Designing a minibinder against a GGDEF domain

The target, a GGDEF domain-containing protein from Pseudomonadota: KERQHRLERMAYYDTLTQLPNRVLFADRLRIGLAQARRTGKLLAVCYLDLDDFKPINDIYGHSAGDRLLIEVAVRLADAIRGGDTVARLGGDEFALLLGELDNANEWGPALERVFGAMERPFGIEGQAVAISASVGVTLFPLDDSDPEALLTHADQAMYVAKRKGRNRFQLFDAESGRYAAAGLKSGSF

The starting binder, 65 residues long: SSMTLEELRELLEELYKEVPDDKPRTKSMLEMLIDIVDVALKKESSQAEAIIEFIMSIINSMFGR

The two are predicted to dock like this:
Amino acid sequence: KERQHRLERMAYYDTLTQLPNRVLFADRLRIGLAQARRTGKLLAVCYLDLDDFKPINDIYGHSAGDRLLIEVAVRLADAIRGGDTVARLGGDEFALLLGELDNANEWGPALERVFGAMERPFGIEGQAVAISASVGVTLFPLDDSDPEALLTHADQAMYVAKRKGRNRFQLFDAESGRYAAAGLKSGSF
Amino acid sequence: SSMTLEELRELLEELYKEVPDDKPRTKSMLEMLIDIVDVALKKESSQAEAIIEFIMSIINSMFGR
């Protein structure tokens, strides 16, 4: 039914990029985590934020910013393989769910491919523009948390990546419990 | 015949030393991989073989392709 498919798209997909939205990502994470627990496989949850995206809108306008987000979405989708999920959570924030990480043919290099894809400049208003990303990562079962906590931990690690100089990866460290997001601007880590 | 987490950590440290300072993204990835190994060692993780395979696939993508 055409109407039911359109309602499902509105509920589960980002209208700008057509990537899964936060709702669909959370559902896929819940399912992927249940599978990882049963099979004993590794699962990575990543939270990605574009560095310095606001100036792109300020300099080139919102239409150009929207085109950049669409191109980022295409590159991220091309960098992952089947069974993985990339989602846009809103603004310049994306999430990745990388399952069965011990299958080297499909999942091992995904993070390297993601940053490789970001290295190519973006064509904006006839100009080549470089933009990078900061990525927080948590790895189940080293981080043995429920789905909502895993995403929160990846987000917290992403914030640390930005504070350490952007354009980098950061693993969530459950043992330290340190958060820049706890309202500390000076970096008490 | 397989590599240990300790041996993998040594490899990652050697790769890190070889990466030029003007490649901060590559250095950052290696730092994250070392952190994963350290957490796995601390937890005495039963997933060591899977973690080694995962990390080796990333290394091969970065340097060996």

The site spans a helical stretch of the target around G108 and E112, strands bearing V137, L139, F169 and L171, and loops carrying L42, L142 and E175. Binder helix 2 lies mainly along the strands, while helix 3 meets the helical stretch and target L42. All structures and outcomes here are computed predictions, with no experiment behind them. Changes always name binder residues, and each candidate is compared with the parent sequence, the best design up to that point.

The first candidate is E31->D/M32->T. Binder E31 forms a salt bridge with target R168, and M32 rests on target V137, F169 and L171. Predicted binding is greatly reduced. The model cannot place this binder reliably, so there are no new contacts to read. Both side chains get shorter, and threonine probably cannot fill the hydrophobic patch under methionine, though neither change is tested alone.

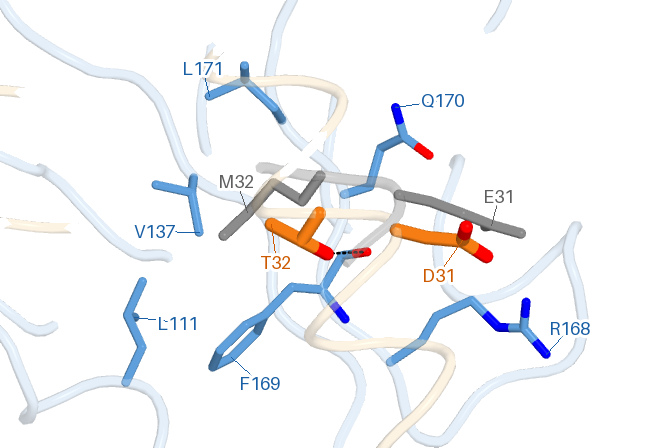
M32->T and E31->D near target V137, R168, F169 and L171, with old side chains gray, new ones orange and target residues blue. Here and below, any dashes link polar atoms that lie close in one sampled model; some don't hold up in repeat predictions, and the text doesn't count them.

D35->Y/I36->W/K43->E alters three residues along helix 2, which touch target L171, L139 with L171, and L142, respectively. The set is predicted to be strongly deleterious. Again no dependable binding mode emerges. Two large rings may crowd the target's leucines, but the charge reversal could also contribute.

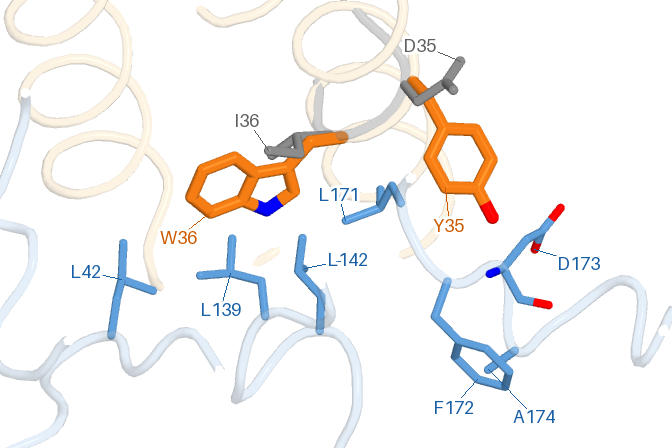
I36->W and D35->Y, laid onto the parent's pose, near target L139, L142 and L171.

S28->I replaces a serine that sits against target R168 and hydrogen bonds to the backbone of F169. Predicted binding is sharply reduced, and the binder's placement becomes uncertain. Isoleucine removes the hydroxyl and adds branched bulk, which suggests that a position so close to the target backbone needs something small or polar.

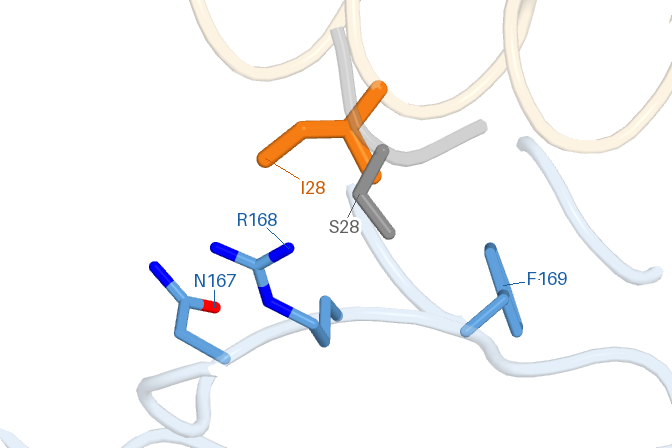
S28->I beside target N167, R168 and F169.

In E31->D/F54->M/M62->W, the original residues contact target R168, L101 with G108, and E112, respectively. The combination is predicted to be neutral, so the parent stays. D31 gives up the salt bridge, M54 lies against target L42, W107 and L139, and W62 reaches both E112 and F115. Gains may be offsetting losses. Since D31 is tolerated here, M32->T becomes the likelier problem in the first candidate.

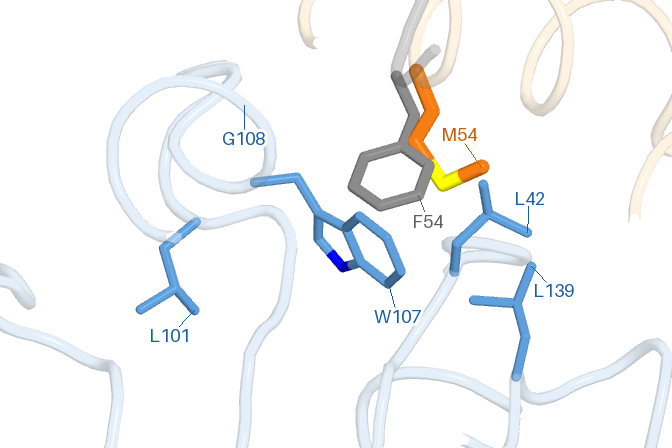
F54->M among target L42, L101, W107, G108 and L139.

I58->N changes a helix 3 residue that covers target G108. It is predicted to be highly deleterious. The asparagine hydrogen bonds to the G108 backbone, but binder S28, K43 and Q47 each lose a contact elsewhere. The new bond probably does not repay the cost of putting an amide against this close-fitting surface.

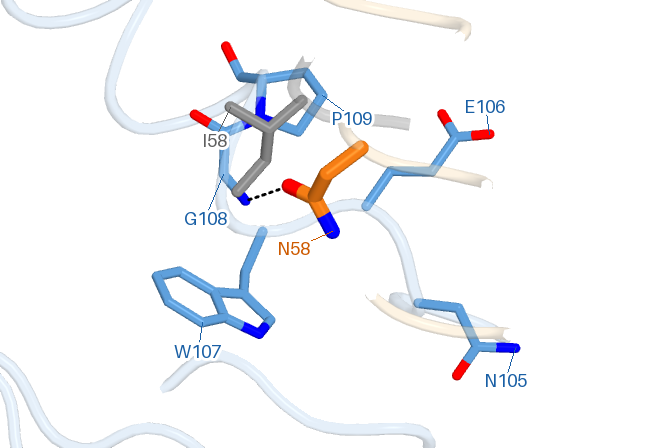
I58->N facing target W107, G108 and P109.

Next is K42->Y/S45->L/R65->W. Binder K42 leans on target E175, S45 only grazes L142, and R65 has no consistent partner. Predicted binding is reduced. Y42 moves to target Y179 and L184, L45 settles on L142, and W65 stays uninvolved. Meanwhile, binder K43 and A50 lose their packing and Q47 loses its hydrogen bond to target G40. The added hydrophobic contacts seem to displace existing ones, with no single change identifiable as the cause.

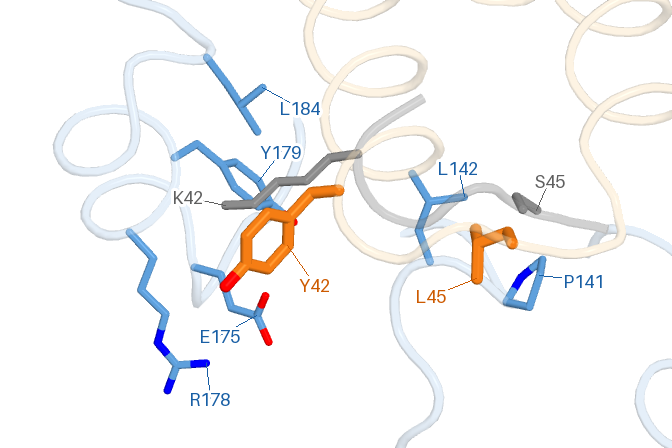
K42->Y and S45->L near target L142, E175, Y179 and L184.

M32->F returns to the methionine over target V137, F169 and L171. The change is predicted to be beneficial, and this candidate becomes the parent sequence. The ring keeps those partners and adds target L111 and Q170, while binder V39 gains L171. A larger, flat side chain probably fills the patch more completely. Binder S28 loses its hydrogen bond in the process, so that bond looks dispensable and bulk better explains the S28->I result.

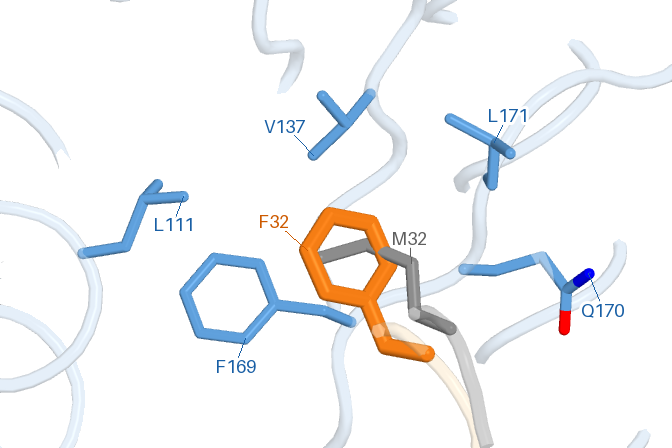
M32->F against target L111, V137, F169, Q170 and L171.

The following candidate is Q47->N/F54->V/S57->K. In the new parent, Q47 bonds to the backbone of target G40 and touches P141, F54 contacts L42, W107, G108 and L111, and S57 bonds to the A104 backbone and touches N105. Predicted binding is essentially unchanged, and the parent is kept. N47 preserves its contacts and adds target L42, V54 retains only W107, and K57 just brushes P109. A large ring at binder position 54 appears unnecessary, at least in this combination.

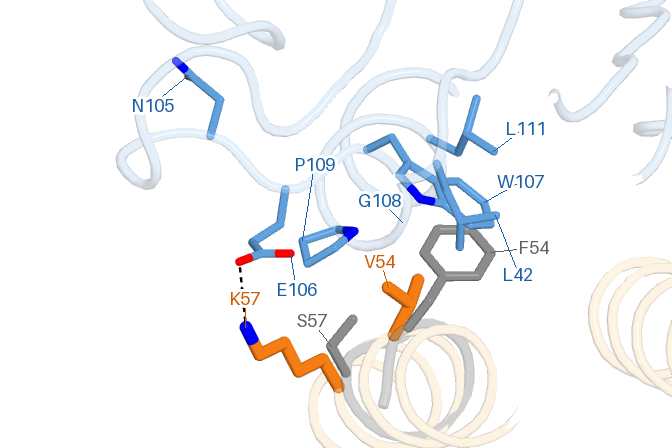
F54->V and S57->K near target L42, N105, W107, G108 and P109.

V39->N/S61->P changes one residue in each contact helix: V39 sits on target L142, L171 and D173, and S61 on P109. Together they are predicted to be strongly deleterious. N39 scarcely reaches the valine's partners, P61 makes no lasting contact, and binder K42 loses a salt bridge to D173. An amide is a poor match for two leucines, and proline tends to break helices, so either could be responsible.

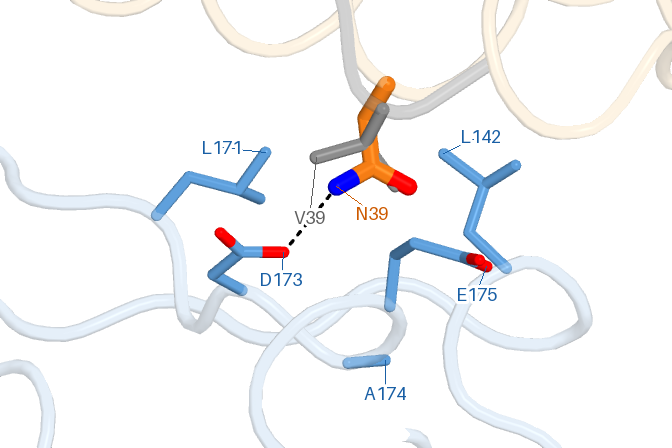
V39->N near target L142, L171 and D173.

R9->A/K42->Y pairs a helix 1 arginine that has no regular target contact with a lysine that now forms salt bridges to target D173 and E175. Predicted binding is much reduced. A9 remains off the interface, and Y42 only skims E175. Losing the salt bridges without gaining packing may be costly here, but an effect of R9->A on the binder's own fold cannot be excluded.

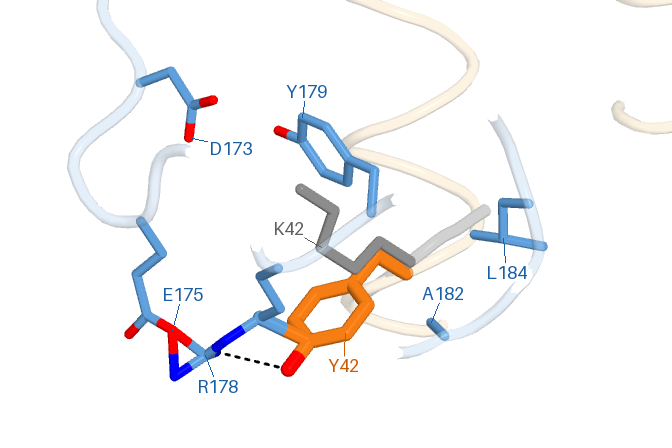
K42->Y near target D173, E175, R178 and Y179.

In R9->P/D38->N/A40->L, only A40 starts in contact with the target, lightly touching L142. The predicted effect is deleterious by a wide margin. L40 now packs against L142, while P9 and N38 have no stable partners, and binder V39, K43 and F54 each lose some packing. The contacts do not fully explain so large a drop; proline may be disrupting helix 1.

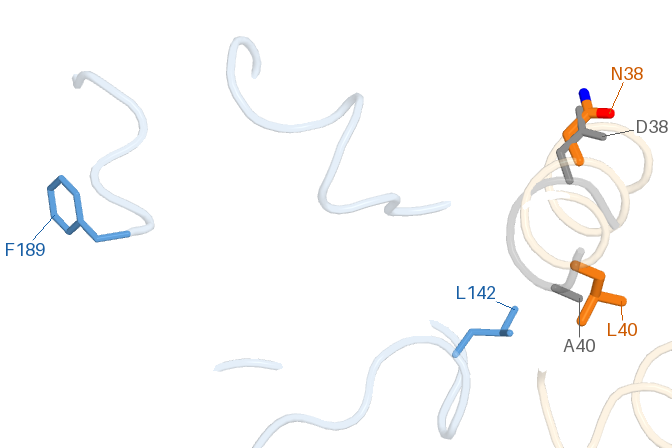
A40->L and D38->N near target L142 and F189.

I58->T revisits the isoleucine over target G108. This is predicted to be neutral, leaving the parent in place. Threonine makes only glancing contact with target P109. It keeps the branched shape of isoleucine and a methyl group, which may be why it is tolerated where asparagine, in an earlier parent, is not.

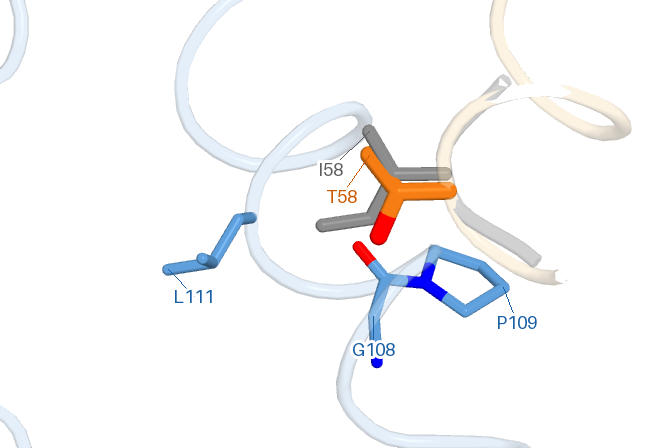
I58->T beside target G108, P109 and L111.

K42->R/F54->M alters the lysine paired with target D173 and E175 and the ring that contacts target L42, W107, G108 and L111. Predicted binding is improved, and both changes carry forward into the parent sequence. R42 keeps both salt bridges, M54 packs only against W107, and binder Q47 picks up target L42. Arginine may engage the acids better, or flexible methionine may let helix 3 settle more easily, but the contacts do not show which matters.

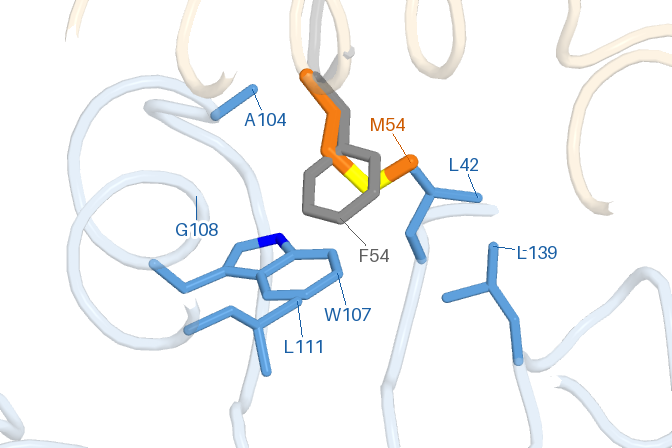
F54->M near target L42, A104, W107, G108 and L111.

R65->K changes the binder's C-terminal residue, which has no persistent target contact. Predicted binding is unchanged, and the parent is retained. The lysine also finds no partner, as expected for a swap that preserves charge away from the interface.

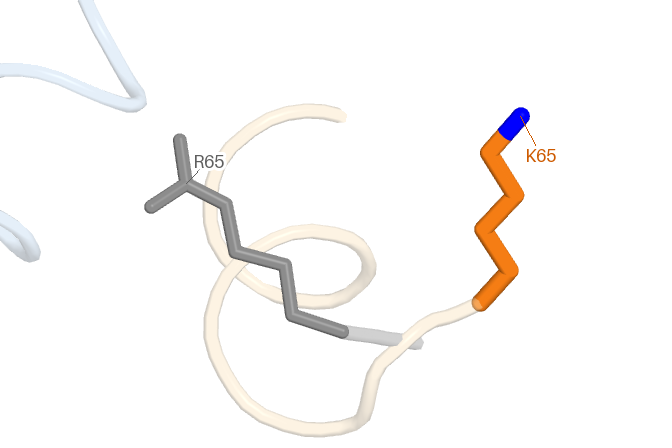
R65->K, with the old binder laid onto the new pose and no target residue near enough to draw.

V39->E replaces the valine on target L142, L171 and D173. This single change is predicted to be severely deleterious. E39 holds no contact, binder R42 loses its salt bridge to D173, and K43 leaves L142. A carboxylate is probably unwelcome both between leucines and beside an aspartate. Together with the asparagine variant, this points to a need for a nonpolar side chain.

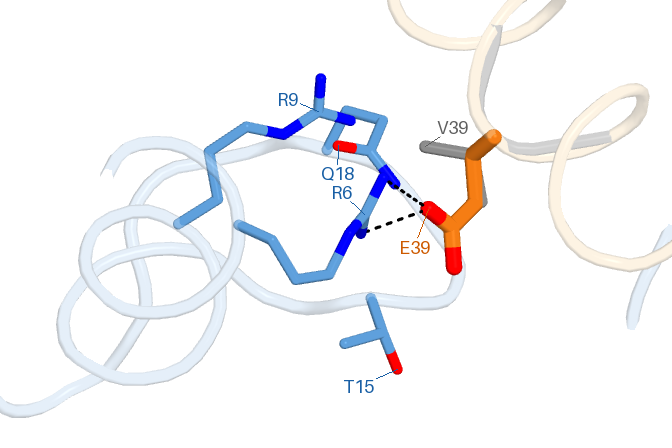
V39->E, with the old binder laid onto the new pose, near target R6, R9, T15 and Q18.

F32->M/M54->F restores two starting residues. In the parent, F32 covers target L111, V137 and F169 through L171, while M54 touches W107. The double reversion is predicted to be deleterious. M32 lets go of L111 and Q170, whereas F54 spreads over target L42, A104, W107, G108 and L139. The loss agrees with the earlier gain from M32->F alone, and the broader reach of F54 does not rescue it.

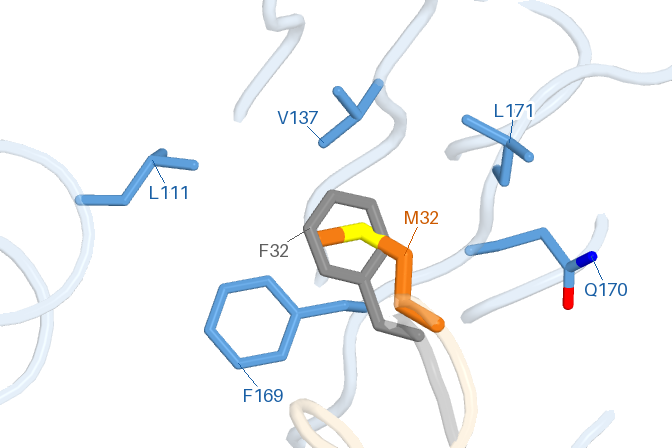
F32->M against target L111, V137, F169, Q170 and L171.

V39->L/R42->Y/S61->Y changes the valine on target L142, L171 and D173, the arginine bridging D173 and E175, and a serine that now only brushes P109 and E112. Predicted binding is improved, and the candidate becomes the parent sequence. L39 packs on both leucines, Y42 rests on E175 without the salt bridges, and Y61 lies across target P109, E112 and R113. Binder K43 also gains a hydrogen bond to the L142 backbone. Added packing plausibly accounts for the gain, though no change is isolated. Y42 appears in two deleterious candidates as well, so its value may depend on its neighbors, or the other changes may simply outweigh it.

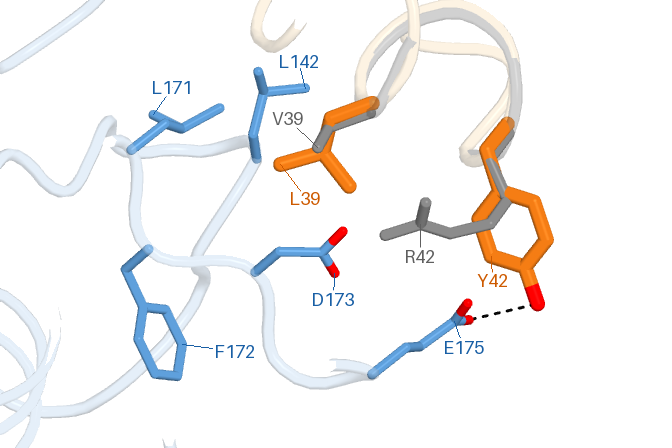
V39->L and R42->Y near target L142, L171, D173 and E175.

That candidate is the best overall: SSMTLEELRELLEELYKEVPDDKPRTKSMLEFLIDIVDLALYKESSQAEAIIEMIMSIINYMFGR

It differs from the start by M32->F/V39->L/K42->Y/F54->M/S61->Y. Its predicted binding is greatly improved over the starting binder's, and the interface is modelled with confidence.

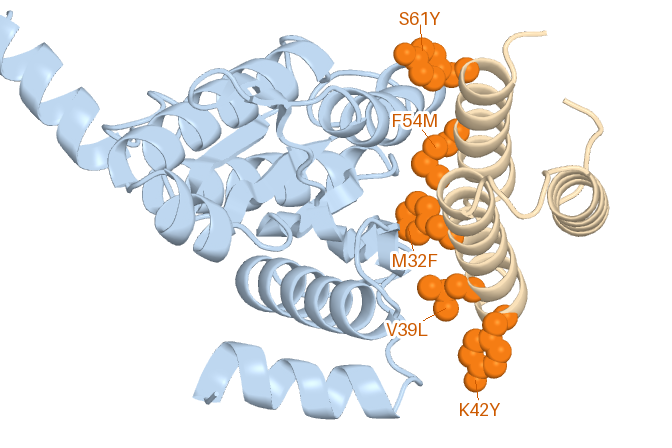
The final complex, with the target pale blue, the binder pale orange and side chains that differ from the start shown as orange spheres.

For this target, the predictions favor a hydrophobic face on binder helix 2. The clearest preference is for phenylalanine at position 32, over target V137, F169 and L171, supported by valine or leucine at 39 against L142 and L171. Position 28 should stay small. Binder R25 and E31 flank this face with salt bridges to target E119 and R168, although the latter appears expendable. Position 42 can offer a positive charge to target D173 and E175, or tyrosine in combination with L39 and Y61.

On helix 3, the predictions favor methionine at 54 against target W107, though other nonpolar residues are tolerated, and isoleucine or threonine at 58 near G108. Tyrosine at 61 fits over target P109, E112 and R113, but its benefit is seen only alongside other changes. The clearest things to avoid are isoleucine at 28, glutamate at 39 and asparagine at 58. On less direct evidence, the predictions also disfavor threonine at 32, asparagine at 39, large rings together at 35 and 36, and proline within the helices.